Editing a minibinder against an archaeal tRNA-splicing endonuclease

The binder covers an exposed β-strand of an archaeal tRNA-splicing endonuclease, along with the neighboring loops and helix surfaces. A structure prediction model supplies the complexes and the effect of each sequence change, so structures and outcomes alike are computed, not measured.

Target sequence: MELQKNKITESSPKEIEFLRTRGFGSLVSPTLLRLSPCEALYLCKRLGIKISSGKKPLPHAALEKLLSKKDKYLPLRYRCFEHLRAQGRICREHSIPSPYLRVYSRGIGREEERAQTIVRVCDKGWKFSRASLLREIAVAHFMRKELVLAFPEGAGIAFLKISKISFD

Starting 75-residue binder: MSEKLEIEAIYYFGDKVRVSATIEFPSPGDEETDDLLNEAINQAIQAALELARRARDSDDEDIEIKIRFRIPAAS

Modelled complex:
């Protein structure tokens, strides 16, 4: 994998096949695979896959630091991604920095499948207004997805599924 | 009028250990009422997190905890 201008790509046909069969990345062209920030960090840290910037290899800590410069959500979002991906769940990220992951059922994550859950990563000091929480619930409901709040705690993560019960 | 939020604690997605909280609160009011409502909702979320953490540390693998918070209308 190669990092260039905060974009992470793979161009080796053998490595592209390995990554795609495991549900990583998106083809930009028939010969170029692009990895999301959390995907690249996971591959580097958990699978030992090498990444470089120019000719210089990057350890996962250096990669995380570089990617976090323009993405304040990345450290906490990655903790959640790592946890869920290690449990066999495919996770997709937004194209811009966000606190969200779209999470699929285990073994499901192909293009024709839909993510069942929106996970919002919350830092320890984050508080919701009633208005913002109801808005996020309504958006998830419109998308026909469950909303789950994730609170990283020490070495673990607390997940809270949240929904609205309306009285008409 | 009232609305209900249901909060459910789920460790490791699909775990049997579950903590759920229902927060019942009046319809939106003025800004002062909204601030109190916001604090109460956040306290309910924190209580659910604490109970989920304690349930995770328990030896009982099939713990289900249901919590109800009711924030009454001003009267």
């Amino acid at each position: 994998m190669e990092l260039q201008k905060n974009k992470i790509t793979e161009s080796s046909p053998k490595e592209i096949e390995f990554l795609r069969t495991r549900g990583f990345g998106s083809l930009v062209s028939p010969t170029l695979l692009r990895l999301s920030p959390c995907e690249a960090l996971y591959l580097c840290k958990r699978l030992g896959i090498k990444i470089s910037s120019g000719k210089k290899p990057l350890p996962h800590a250096a990669l995380e630091k570089l990617l976090s410069k323009k993405d304040k959500y990345l450290p906490l979002r990655y903790r959640c991604f790592e946890h869920l991906r290690a449990q066999g769940r495919i996770c997709r990220e937004h194209s811009i920095p966000s606190p969200y992951l779209r999470v699929y059922s285990r073994g499901i994550g192909r293009e024709e499948e839909r993510a069942q859950t929106i996970v919002r990563v919350c830092d320890k000091g984050w508080k919701f207004s009633r208005a913002s929480l109801l808005r996020e619930i309504a958006v998830a409901h419109f998308m026909r997805k469950e909303l789950v709040l994730a609170f990283p705690e020490g070495a673990g993560i607390a997940f809270l599924k949240i929904s609205k019960i309306s009285f008409d | 009028m009232s609305e209900k939020l249901e909060i459910e604690a789920i460790y490791y997605f699909g775990d049997k250990v579950r903590v759920s909280a229902t927060i019942e609160f009046p319809s939106p009011g003025d800004e002062e009422t909204d601030d109190l409502l916001n604090e109460a909702i956040n306290q309910a979320i924190q209580a659910a997190l604490e109970l989920a953490r304690r349930a995770r540390d328990s030896d009982d693998e099939d713990i289900e905890i249901k919590i109800r918070f009711r924030i009454p209308a001003a009267s």

Edits always refer to the binder. Each variant is built on, and compared with, the best design so far, called the incumbent.

Variant 1. With L5I, F13M, F25V and R53P, predicted affinity falls. No reliable complex emerges. In the incumbent, loop residue F13 sits among target L84, R89, T117, V148 and F159, while L5, F25 and R53 meet target K164, R130 and E153, respectively. Methionine may fill the ring's site poorly, and proline removes a salt bridge and could distort the helix.

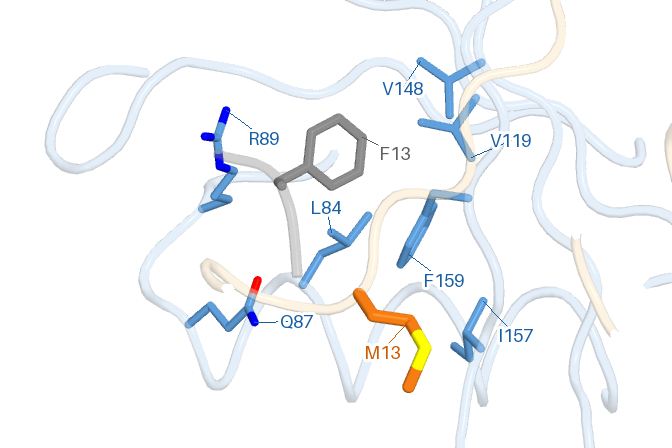
F13M near target L84, R89, V148 and F159, with the old side chain gray, the new one orange and target residues blue. Each close-up shows one of several predicted models, with close polar atoms joined by dashes; the text follows the consensus of the predictions, so the two can differ.

Variant 2. The pair K4R and L5P is computed to be unfavorable. Both lie in the binder's first strand, where K4 makes a backbone hydrogen bond with target I165 and L5 rests against target K164. Proline lacks an amide hydrogen and suits strands poorly, which may explain why the model cannot place this variant reliably.

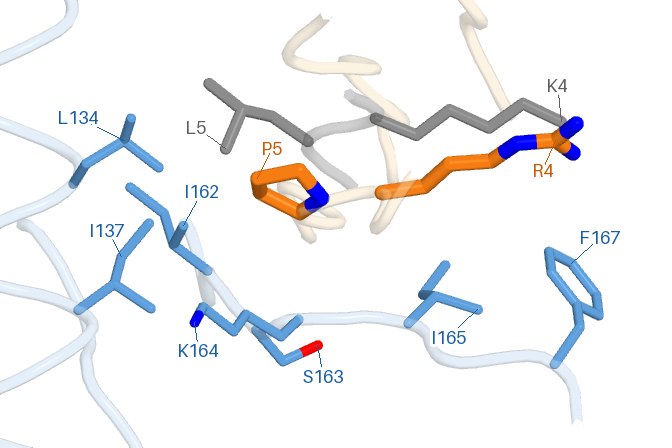
L5P and K4R beside target K164, I165 and F167.

Variant 3. E3T and E6K improve predicted binding. T3 gives up the salt bridge from E3 to target K164. K6 still lies against target I165, though the backbone bond to target S163 is absent from this model. These losses do not explain the gain. Both edits are carried forward.

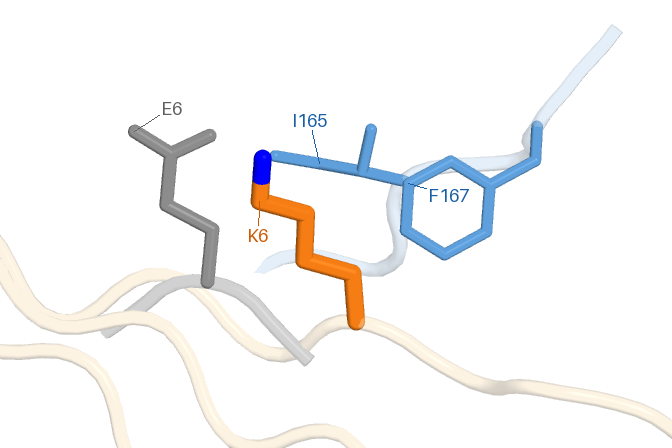
E6K beside target I165 and F167.

Variant 4. S27D, I41R, L49G and R56Y lower predicted affinity sharply, leaving the binder's position uncertain. In the incumbent's helix, I41 leans on target R130 and L49 on target W126, F151 and L160; S27 and R56 make little or no contact. Plausibly, arginine puts like charges together and glycine uncovers a hydrophobic patch.

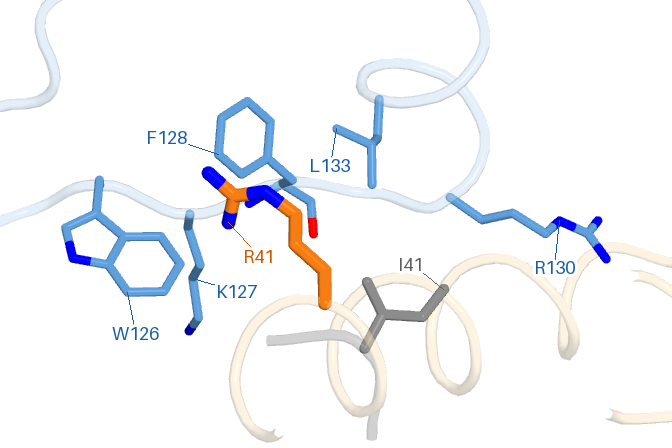
I41R near target W126, F128 and R130.

Variant 5. Together, K4Y, E8D, D34Y and R53K are computed to be strongly unfavorable. There is no dependable complex to inspect. Tyrosine cannot keep the salt bridge from D34 to target R130, and it also replaces K4 against target F167. E8 and R53 only graze the target in this incumbent.

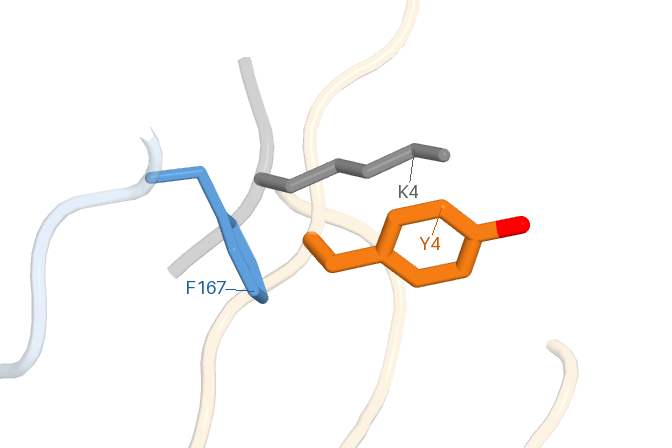
K4Y beside target F167.

Variant 6. Predicted binding is reduced by L5F and K6F. The original side chains lie along target K164 and I165, respectively. Two rigid rings may fit this end of the strand less well, but the new arrangement is too uncertain to tell.

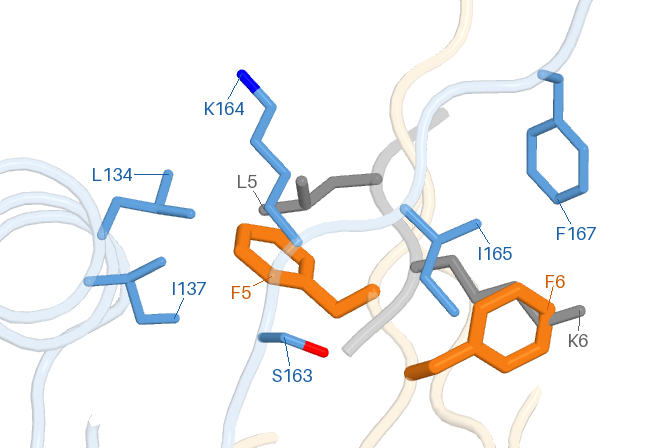
K6F and L5F near target I137, K164 and I165.

Variant 7. With A9E, F13Y, L37V and I41F, predicted affinity falls steeply. No convincing binding mode remains. The edits bring a charge near target L160, add a hydroxyl to the ring enclosed by target L84, V103, V119 and V148, and reshape two side chains facing target R130. Their effects cannot be separated.

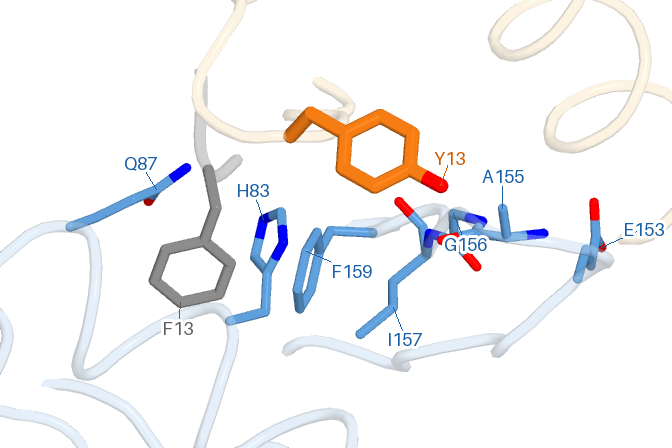
F13Y with target H83, Q87, I157 and F159.

Variant 8. I41T and L49M greatly reduce predicted binding, and the model settles on no clear complex. Threonine offers less nonpolar surface to target R130, while methionine swaps a branched side chain for a flexible one over target W126, F151 and L160. At least one of these helix positions appears sensitive to modest changes.

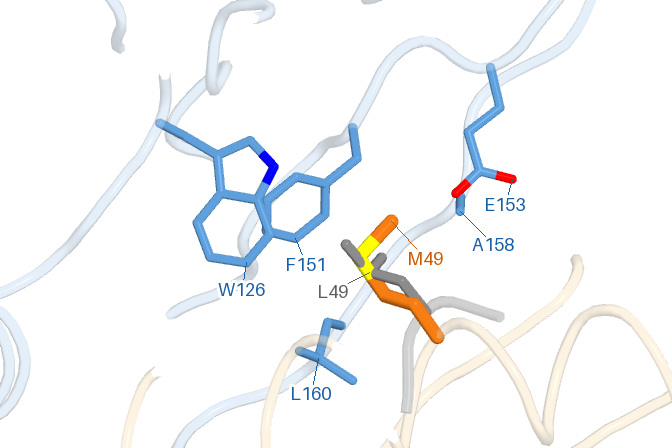
L49M near target W126, F151 and L160.

Variant 9. The set I7V, A9E, N42I and L49I is computed to be highly unfavorable. Its placement is unreliable. Valine shortens the side chain touching target I162, and I42 cannot offer the hydrogen bond that N42 makes to the backbone of target F128. The charge near target L160 and the altered branching at binder position 49 may also cost something.

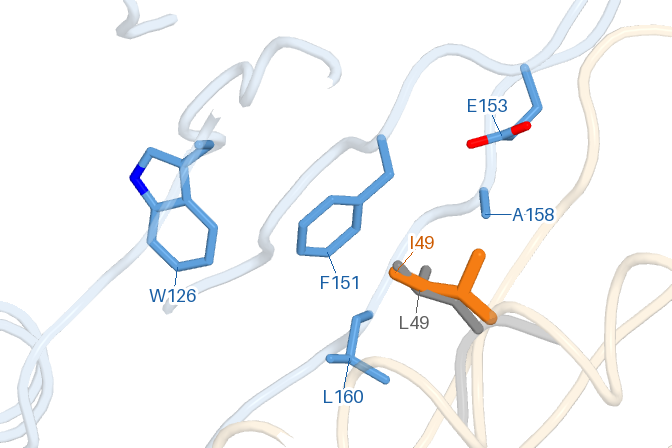
L49I near target W126, F151 and L160.

Variant 10. Predicted affinity rises with I10L and D34E. I10 rested on target K161, whereas L10 lies against target V148 and F159 and makes a backbone hydrogen bond with F159. The longer E34 keeps the salt bridge to target R130 and adds packing there. Either closer fit could account for the gain, and both edits join the incumbent.

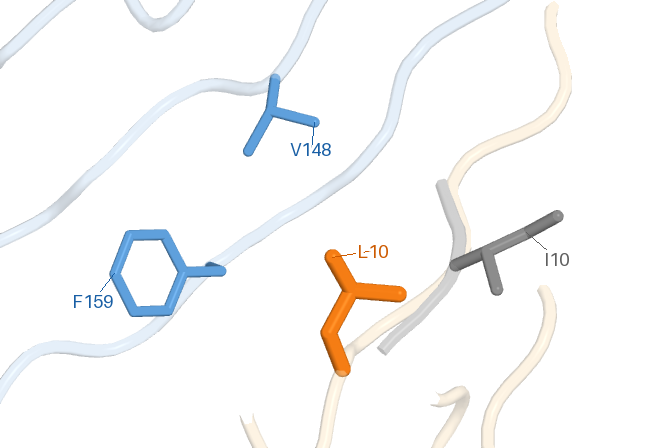
I10L beside target V148 and F159.

Variant 11. E8Q, G14D, G29K and L37I bring a large improvement in predicted binding. G14 only brushed target R89, but D14 forms salt bridges with both R89 and target R106. Q8 loses the salt bridge to target K161 while keeping its packing and backbone bond. I37 still touches target R130, and K29 makes no lasting contact. The aspartate is the likeliest contributor, though it is never tested alone. All four edits are kept.

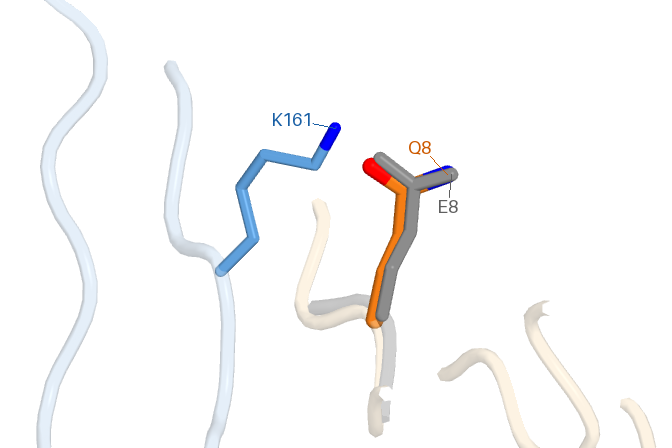
E8Q beside target K161.

Variant 12. I7E, L10Q, I41Y and L49N send predicted affinity far down, with no trustworthy complex. Polar groups replace the hydrocarbon that I7, L10 and L49 present to target F151, F159, L160 and I162, and a bulky ring replaces I41 at target R130. Burying polar groups without partners is a likely penalty.

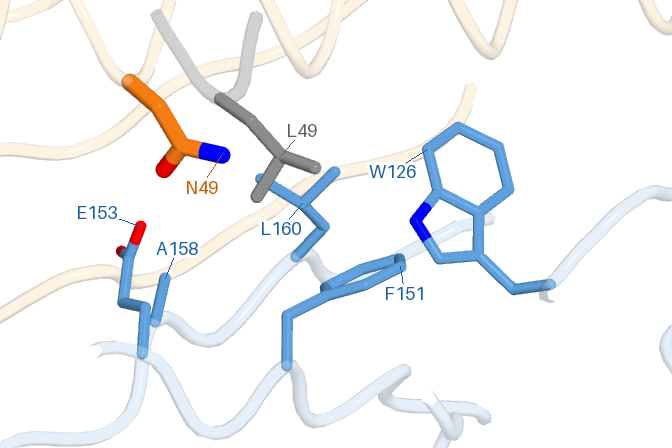
L49N near target W126, F151 and L160.

Variant 13. With N42M and I45L, predicted binding is essentially unchanged. M42 still covers target W126, K127 and F128 but loses the hydrogen bond to the F128 backbone. L45 keeps target W126 and F128 and loses F151, while binder R53 gains packing on target E153. That hydrogen bond seems dispensable in this combination. The incumbent stays.

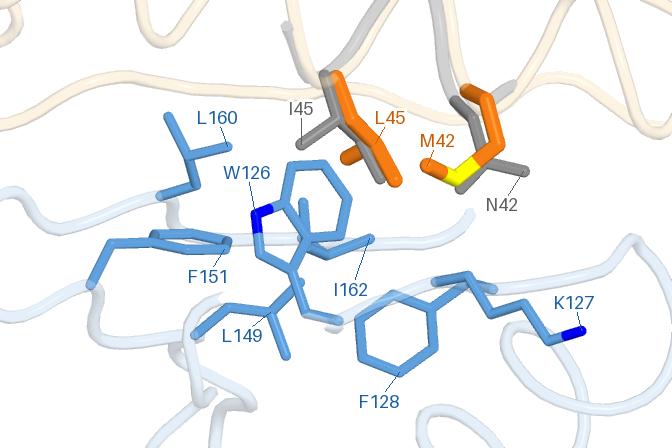
I45L and N42M near target W126, K127, F128 and F151.

Variant 14. K4W and I41Y are computed to be very unfavorable. Large aromatics replace K4, which pairs with target I165, and I41, which adjoins target R130. Crowding is possible at either site, but the modelled complex is too uncertain to show it.

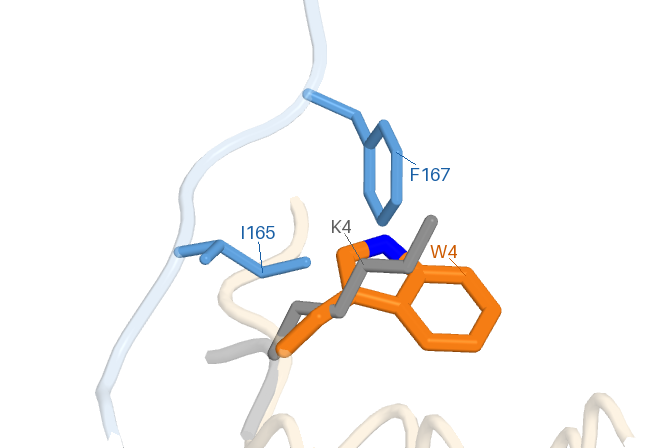
K4W beside target I165 and F167.

Variant 15. Predicted affinity falls with I7A and F13Y. A7 still reaches target L160 and I162, with less side chain to bury. Y13 stays in the pocket, gaining a hydrogen bond to target T117 but losing contact with target V119. In the helix, N42 loses packing on target W126 and F128, and I45 on W126. The new bond apparently does not offset the poorer packing, and the incumbent stays.

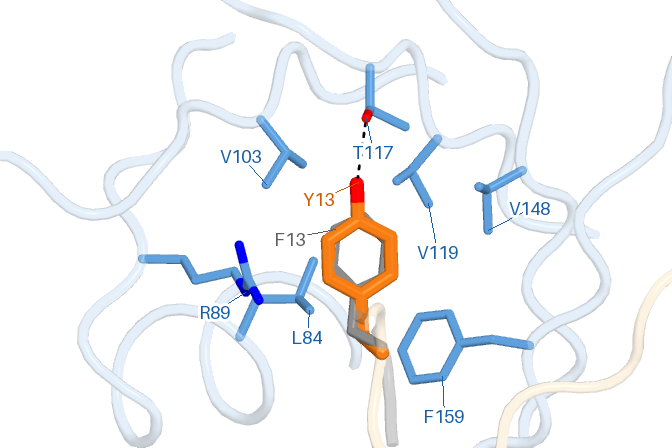
F13Y among target L84, R89, V103, T117, V119, V148 and F159.

Variant 11 is the best design overall, with a confidently modelled interface and predicted binding far above the start. It carries E3T, E6K, E8Q, I10L, G14D, G29K, D34E and L37I.

Final binder: MSTKLKIQALYYFDDKVRVSATIEFPSPKDEETEDLINEAINQAIQAALELARRARDSDDEDIEIKIRFRIPAAS

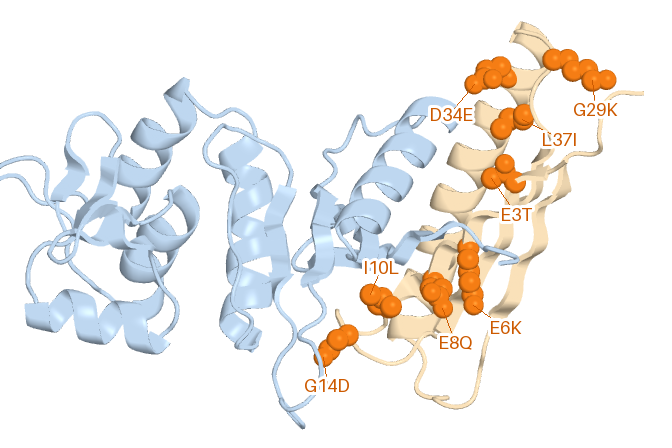
The final complex, with the target pale blue, the binder pale orange and side chains that differ from the start as orange spheres.

The predictions favor a binder strand whose positions 4, 6, 8 and 10 pair with the backbone of target I165, S163, K161 and F159. Aliphatic side chains at 5, 7 and 10 supply the packing. In the following loop, they favor phenylalanine at 13 for the largely hydrophobic pocket around target L84, V103, V119 and V148, and an acid at 14 facing target R89 and R106.

On the binder's helix, the favored arrangement surrounds target R130 with an acid at 34, branched hydrophobes at 37 and 41, and N38 bonding to its backbone. I45 and L49 cover target W126, F128, F151 and L160, and R53 pairs with target E153. Positions 42 and 45 allow some latitude.

The predictions argue against proline in the strand or helix, aromatics at 4 to 6, and smaller or polar side chains at the hydrophobic contacts. Every variant that replaces I41 or L49 shows a large predicted loss. Because edits always come in groups, these preferences remain inferences about individual positions.